The target is a DUF3263 domain-containing protein from Kocuria.

Target sequence: MTTTTEEHPTALAGDAPDVLDEFERAMLDLEGQRFKYAGIKRDAITKLMVEHGYRDHSPDIRFYQILNTLIERPAAWEYAPALMKRLAEKRSL

Starting binder sequence: MSEIVKEAERLAEKVKSYEEYKEFLKLVLKEAKKRVKKRGSAEYKQKLDRIQAYLYAGISDIDDVEDPVSEENLKIVKERVEEALEIFKELEQ

Predicted complex (target, then binder):
């Protein structure tokens, strides 16, 4: 006799506020910039990711993987609401 | 090879502009999401996550760049297309 799946005990486990760390803020700051060429953006992203320990084959792709999760976090919307709106609109294509 | 993969390959080969990129993106994301919804394995979800990362990186390469038609920018966008296409083909297997 197994209990029914609990969907939630608490979606917000514990009381720690949802806050962005330095890395997450830097990611959002970088995504909000304009660049002359895509290569320059990719190089900046790679540098940021490597500086924070991400030494994947494609650090820039890891950046976007993490960025896609940030859109679901209220702290990101608090930090950069205009950017979050723009990104959400792009994802609704 | 499915008809969907043939269409995705056709679109990928013809990407020269933002509009063609969006056509490729819409097809591949729609069909990848359908396959993950149907199967739902961790492997499939990981592949969808990577596809999304490549494709949204490409949107950023176009939207956040002053000259998206430069040879350098098109090369990077095409790399995103090719990588996303390869992962999508893995979902078809």
């Amino acid at each position: 006799m197994t209990t029914t799946t609990e969907e939630h005990p608490t979606a917000l486990a514990g009381d720690a506020p949802d806050v962005l760390d330095e890395f997450e803020r830097a990611m959002l700051d970088l995504e909000g910039q304009r660049f002359k060429y895509a290569g320059i953006k990719r190089d900046a992203i790679t540098k940021l990711m490597v500086e924070h320990g991400y030494r994947d084959h494609s650090p820039d792709i890891r950046f976007y993987q993490i960025l896609n999760t940030l859109i679901e976090r209220p702290a990101a919307w608090e930090y950069a609401p205009a950017l979050m709106k723009r990104l959400a609109e792009k994802r609704s294509l | 090879m499915s008809e969907i993969v043939k269409e995705a390959e056709r679109l990928a080969e013809k990407v020269k502009s933002y509009e063609e990129y969006k056509e490729f993106l819409k097809l591949v994301l729609k069909e990848a999401k359908k396959r993950v919804k149907k199967r739902g394995s961790a492997e499939y979800k990981q592949k969808l996550d990577r596809i999304q990362a490549y494709l949204y990186a490409g949107i950023s390469d176009i939207d956040d760049v002053e000259d998206p038609v430069s040879e350098e920018n098109l090369k990077i966008v095409k790399e995103r297309v090719e990588e996303a296409l390869e992962i999508f083909k893995e979902l078809e297997q």

All structures and effects on binding described here come from computation, not experiment.

Is the predicted effect of the binder substitutions Ala57→Arg + Ile76→Ala on affinity positive, negative, or null?

Result: Strongly negative, so the starting design remains the parent, the best so far. In helix 3, Arg57 keeps alanine's contact with target Tyr64, reaches Ile61 and forms a salt bridge with Asp60. In helix 4, Ala76 gives up most of isoleucine's packing against target Ala38 and Arg42. Either change could be responsible.

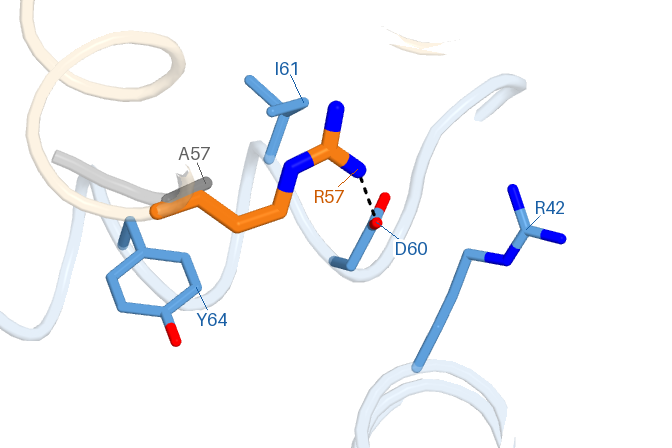
Ala57→Arg near target Asp60, Ile61 and Tyr64, with the old side chain gray, the new one orange and target residues blue. Dashes in these pictures mark polar contacts in a single prediction; the text follows the consensus of the predictions, so the two can differ.

Might the Tyr54→Leu + Asp61→Tyr variant be expected to bind the target more poorly?

Result: No; binding should be similar, and the parent stays. In helix 3, Leu54 rests against target Ile61 as tyrosine does. Tyr61 extends beyond target Ala38 to Lys41 and Arg42 and hydrogen-bonds to Asp60, yet the pair brings no net benefit.

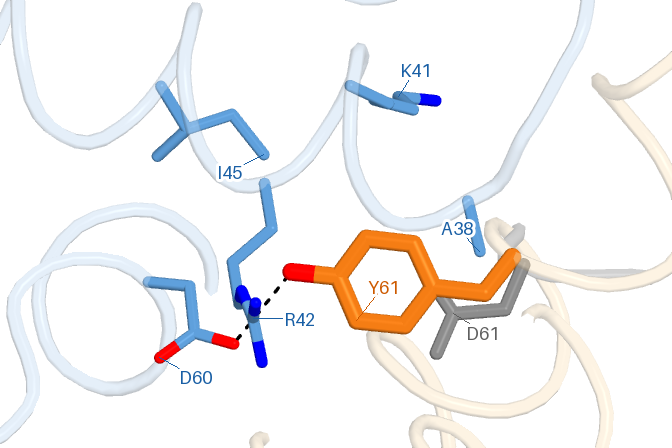
Asp61→Tyr beside target Ala38, Lys41, Arg42 and Asp60.

Weaker or stronger: the binder with Ala53→Phe + Ile59→Val?

Result: Much weaker, by prediction. In the parent's helix 3, Ala53 lies against target Tyr64 and Gln65, and Ile59 against Lys90. The variant cannot be placed reliably on the target, so crowding by phenylalanine is only a guess.

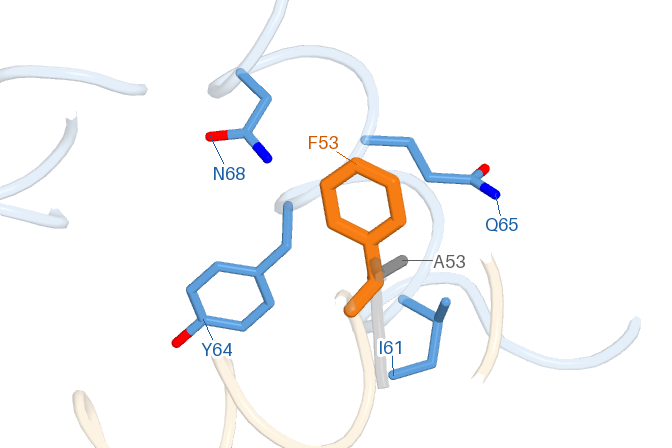
Ala53→Phe with target Ile61, Tyr64, Gln65 and Asn68.

Which verdict describes the predicted binding consequence of Asp61→Gln + Ile76→Thr?

Result: Decline, and a large one. Gln61 still meets target Ala38, but the smaller, polar Thr76 leaves Ala38 and only grazes Arg42. Together with the first round, this suggests that position 76 needs some hydrophobic bulk.

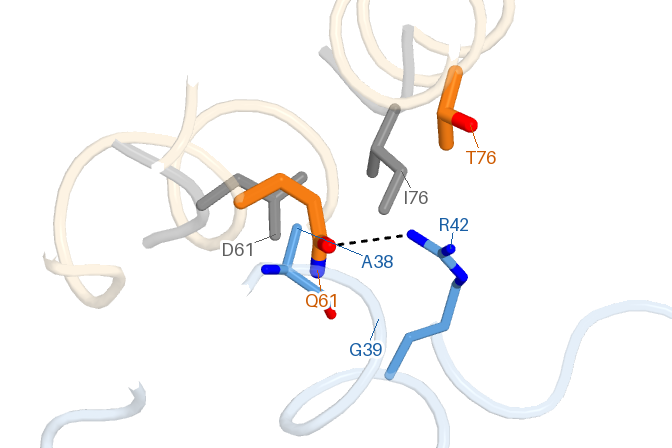
Asp61→Gln + Ile76→Thr near target Ala38, Gly39 and Arg42.

What is the expected affinity change for Ala53→His + Tyr54→Leu?

Result: A large decrease. His53 retains target Tyr64 and Gln65 and adds a hydrogen bond to Asn68, while Leu54 retains Ile61. These contacts do not explain the loss, although leucine's earlier appearance in a neutral pair casts suspicion on bulk at position 53.

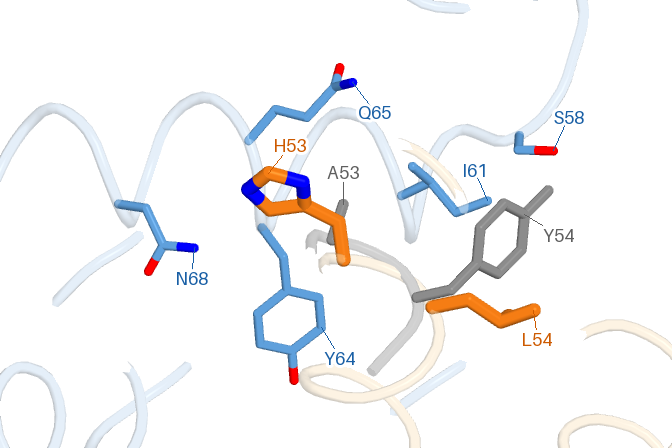
Ala53→His + Tyr54→Leu with target Ile61, Tyr64, Gln65 and Asn68.

Is the computed effect of Asp63→Glu + Glu66→Asp on affinity positive, negative, or null?

Result: Positive, and both substitutions enter the parent. Glu63, in helix 3, preserves a backbone hydrogen bond to target Arg34 and a salt bridge with Lys90. In the following loop, Asp66 keeps its backbone pairing with target Phe35, extends it to Lys36 and gains a salt bridge with Arg34. The shorter acid may fit this basic target loop better, though neither change is tested alone.

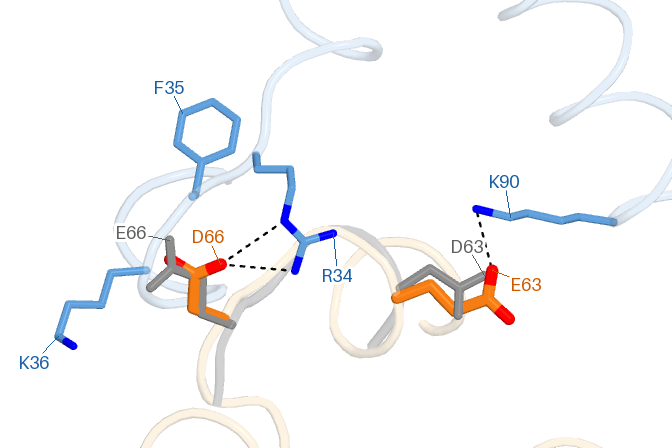
Asp63→Glu + Glu66→Asp with target Arg34, Phe35, Lys36 and Lys90.

Might the Leu25→Phe + Asp61→Gly variant be expected to bind more poorly than this new parent?

Result: Yes, poorer binding is expected. Phe25, in helix 2, settles against target Leu93, which leucine only brushes. Gly61, however, nearly loses target Ala38, and binder Asp66 loses its backbone bond to Lys36. Glycine may also loosen helix 3 here.

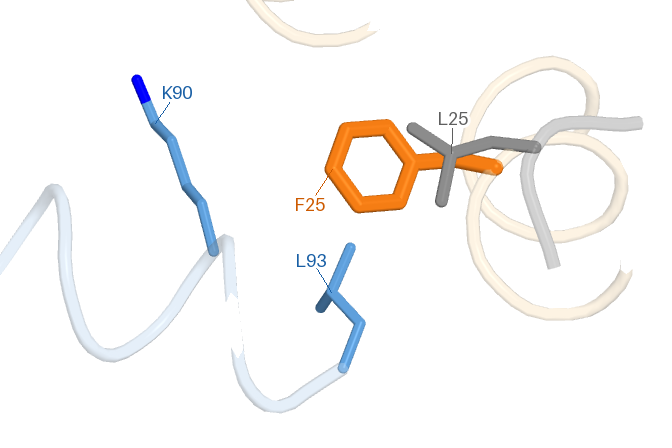
Leu25→Phe near target Lys90 and Leu93.

Weaker or stronger: the binder with Tyr54→Ala + Asp64→Ser?

Result: Weaker, as modelled. Ala54 scarcely reaches target Ile61, which tyrosine covers. At the end of helix 3, Ser64 trades salt bridges with target Lys41 and Lys90 for a hydrogen bond to Lys41, and removes a negative charge near Glu31. This round cannot separate the two effects.

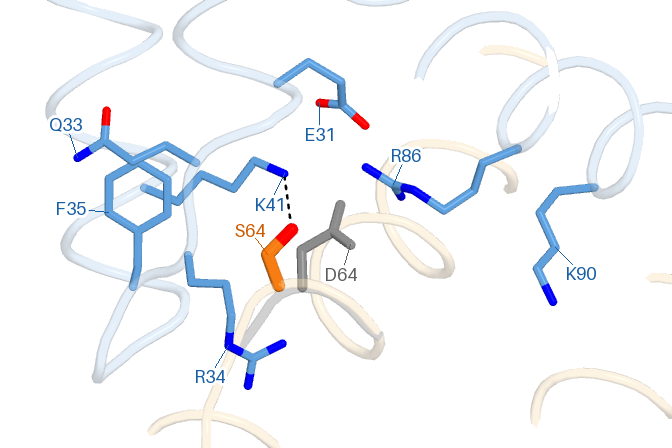
Asp64→Ser among target Glu31, Phe35, Lys41 and Lys90.

What is the predicted binding consequence of Asp61→Met + Asn73→Val?

Result: Decline, by a wide margin. Met61 spreads from target Ala38 onto Lys41 and Arg42. In helix 4, Val73 cannot make asparagine's hydrogen bond to the backbone of target Ala38, and binder Ile76 also loses that residue. The missing polar anchor plausibly outweighs the added packing.

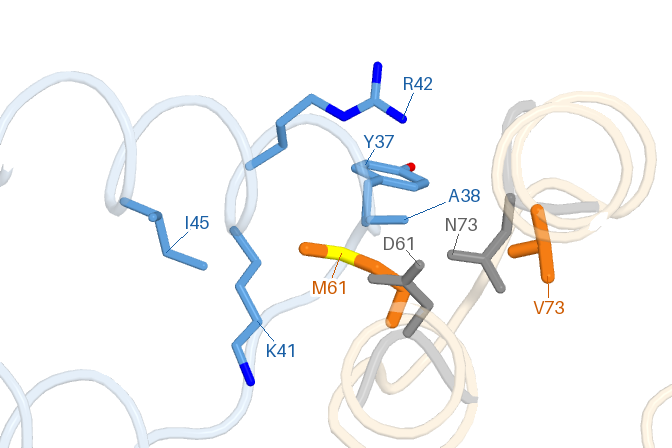
Asp61→Met + Asn73→Val with target Tyr37, Ala38, Lys41 and Arg42.

What affinity change is expected for Asp64→Ser + Val69→Asn?

Result: An increase, and this variant becomes the parent. Ser64 again replaces its salt bridges with a hydrogen bond to target Lys41 and keeps its backbone pairing with Phe35. Binder Ser60 shifts its hydrogen bonding from target Lys41 and Tyr64 to Glu31. Relief of repulsion from Glu31 may help, which would point to Ala54 as the earlier liability. Loop residue 69 has no lasting target contact in either form, but could contribute indirectly.

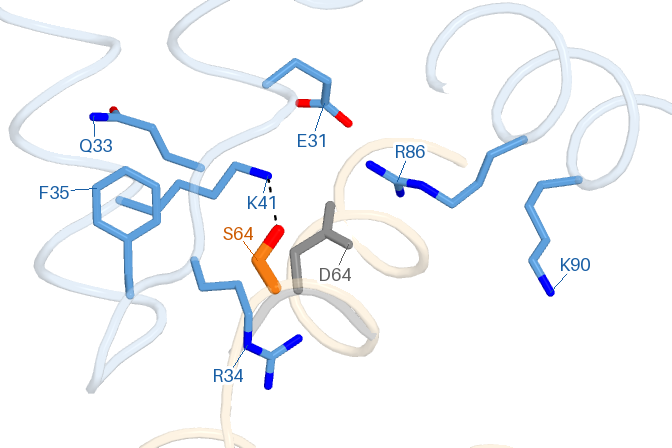
Asp64→Ser with target Glu31, Phe35, Lys41 and Arg86.

Is the predicted effect of Arg50→His + Ile59→Asp on affinity positive, negative, or null?

Result: Negative. In helix 3, His50 hydrogen-bonds to target Gln65, which arginine hardly meets, and Asp59 replaces packing against target Lys90 with a salt bridge. Exposed polar pairs compete with water, so they may not repay the lost hydrophobic contact.

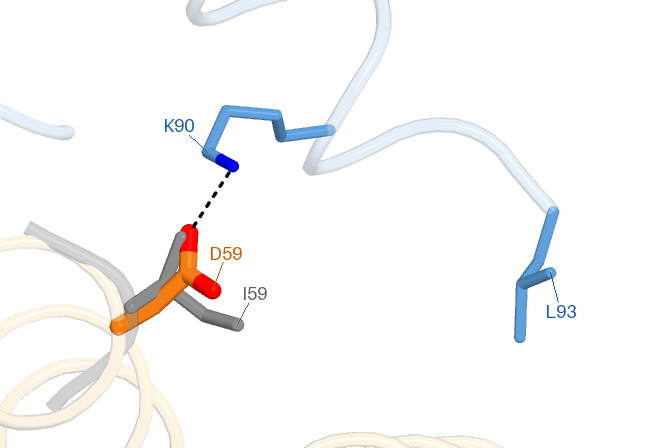
Ile59→Asp beside target Lys90 and Leu93.

Might Tyr56→Asn + Ser60→Ile be expected to give poorer binding?

Result: Yes, far poorer binding is expected. In the parent's helix 3, Tyr56 lies against target Arg91 and bonds to its backbone, while Ser60 bonds to Glu31 and touches Tyr64. The variant yields no trustworthy bound structure, but losing either the ring or serine's hydroxyl could be costly.

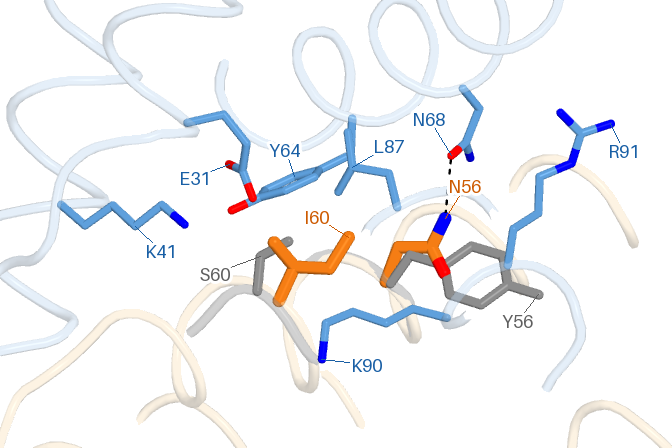
Tyr56→Asn + Ser60→Ile with target Glu31, Lys41, Tyr64 and Arg91.

Weaker or stronger: the binder with Ala57→Tyr + Glu72→Met?

Result: Predicted to be much weaker. The parent's Ala57 sits against target Tyr64, and Glu72, in helix 4, against Tyr37. The variant's placement is too uncertain to read contacts from. Like arginine earlier, tyrosine may be too large for position 57.

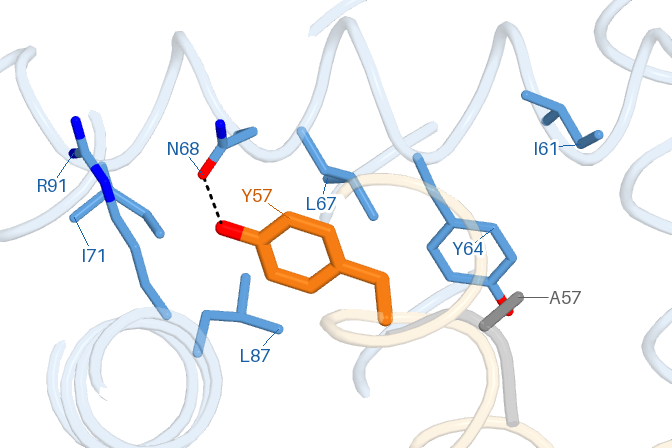
Ala57→Tyr near target Ile61, Tyr64 and Asn68.

Which verdict sums up the computed binding consequence of Ile76→Val + Arg80→Glu?

Result: Decline, and a steep one. Val76 keeps target Ala38 but loses Gly39. The charge reversal at position 80, in helix 4, exchanges a salt bridge with target Asp60 for one with Arg42. Leaving an acid near Asp60 may be unfavorable.

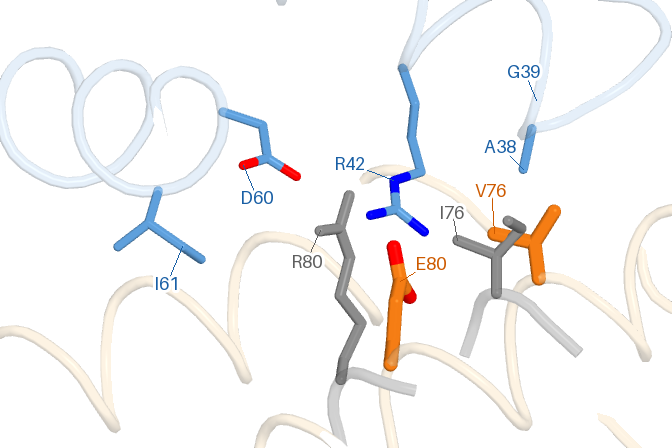
Ile76→Val + Arg80→Glu with target Ala38, Gly39, Arg42 and Asp60.

What is the expected affinity change for Ala53→Gly + Ile76→Val?

Result: An increase, and both substitutions are carried forward. Gly53 gives up most of alanine's contact with target Tyr64 and Gln65, and Val76 again keeps only Ala38. Nearby, binder Tyr54 gains a hydrogen bond to target Ser58, while binder Tyr56 meets Tyr64 and bonds to Asn68 instead of the Arg91 backbone. Removing a methyl group may let these rings settle. Valine's presence here also suggests that Glu80 is the previous round's main problem.

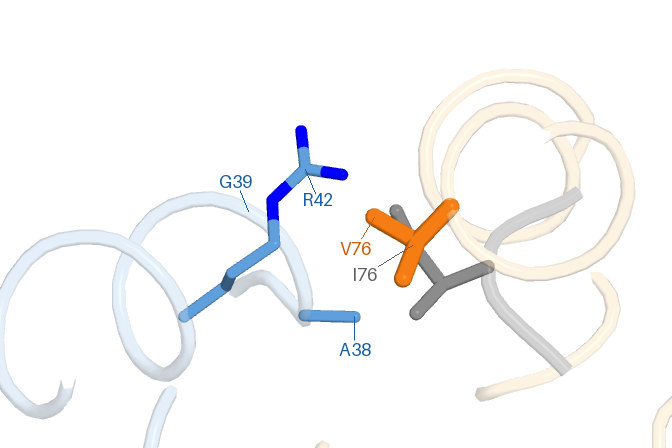
Ile76→Val beside target Ala38, Gly39 and Arg42.

Is the modelled effect of Ala57→Gly + Ser70→Asp on affinity positive, negative, or null?

Result: Strongly negative. Gly57 nearly loses target Tyr64, and binder Tyr56 loses both that ring and its bond to Asn68. Loop residue 70, previously without a stable partner, only skims target Tyr37. The methyl of Ala57 may be needed to support the packing around Tyr64.

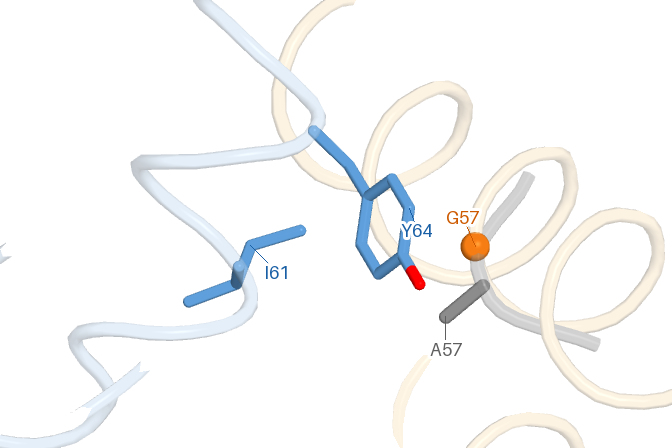
Ala57→Gly with target Ile61 and Tyr64.

Might the Arg50→Phe + Tyr54→Ala variant be expected to bind more poorly?

Result: Yes, it should bind much more poorly. Phe50 makes fuller contact with target Ile61 than arginine does. Ala54 still touches Ile61 but cannot bond to target Ser58, and binder Tyr56 withdraws from Tyr64 and Asn68. A ring at position 50 apparently cannot stand in for one at 54.

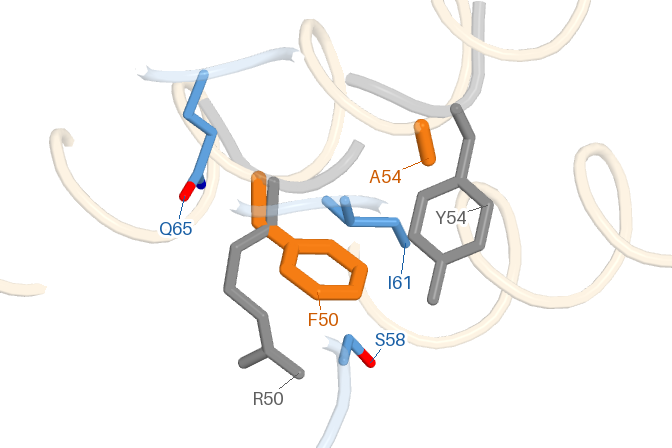
Arg50→Phe + Tyr54→Ala near target Ser58, Ile61 and Gln65.

Weaker or stronger: the binder with Tyr54→Ala + Ala57→Gly?

Result: Much weaker in the prediction, so the parent stands. Ala54 forfeits the bond to target Ser58, Gly57 hardly reaches Tyr64, and binder Tyr56 again leaves Tyr64 and Asn68. Trimming both side chains probably leaves this face of helix 3 underpacked.

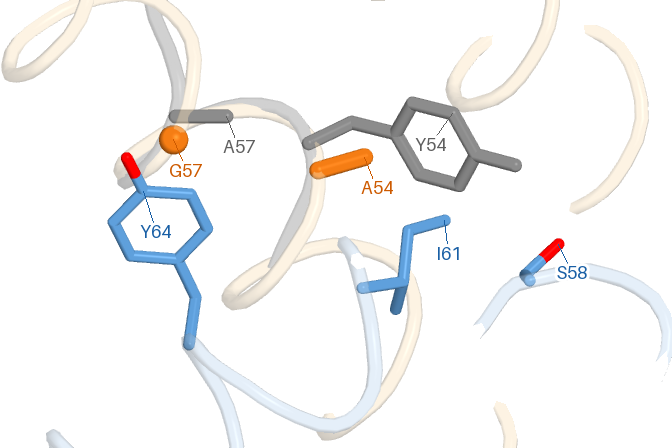
Tyr54→Ala + Ala57→Gly with target Ser58, Ile61 and Tyr64.

The best design overall carries Ala53→Gly + Asp63→Glu + Asp64→Ser + Glu66→Asp + Val69→Asn + Ile76→Val. It is predicted to bind far better than the starting design, and its interface is modelled with confidence.

Final sequence: MSEIVKEAERLAEKVKSYEEYKEFLKLVLKEAKKRVKKRGSAEYKQKLDRIQGYLYAGISDIESVDDPNSEENLKVVKERVEEALEIFKELEQ

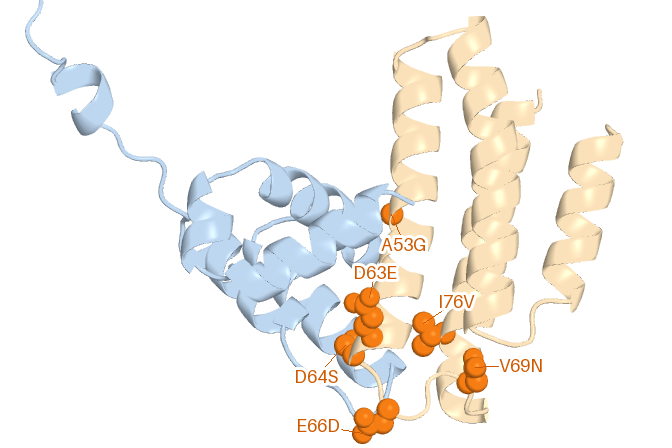
The final complex, with the target pale blue, the binder pale orange and side chains that differ from the start as orange spheres.

What, then, does this target want from a binder? Along helix 3, the predictions favor a close fit around target Ile61 and Tyr64: glycine at 53, alanine at 57, and tyrosines at 54 and 56 that bond to target Ser58 and Asn68. They also favor hydrophobic Ile59 against target Lys90, and small hydroxyl side chains at 60 and 64 near target Glu31 and Lys41.

Beyond that patch, the favored design pairs Glu63 with target Arg86 and Lys90, and Asp66 with Arg34, while the backbone at 64 and 66 bonds to target Phe35. Helix 4 holds target Ala38 through Asn73 and a branched hydrophobic residue at 76, with Glu79 facing target Arg42 and Arg80 facing Asp60.

The predictions argue against bulk at 53 or 57, glycine at 57, alanine at 54, alanine or threonine at 76, acids at 59 or 80, and loss of the hydrogen bond at 73, even when the variant gains other contacts. Because the substitutions all come in pairs, each of these single-position preferences remains an inference.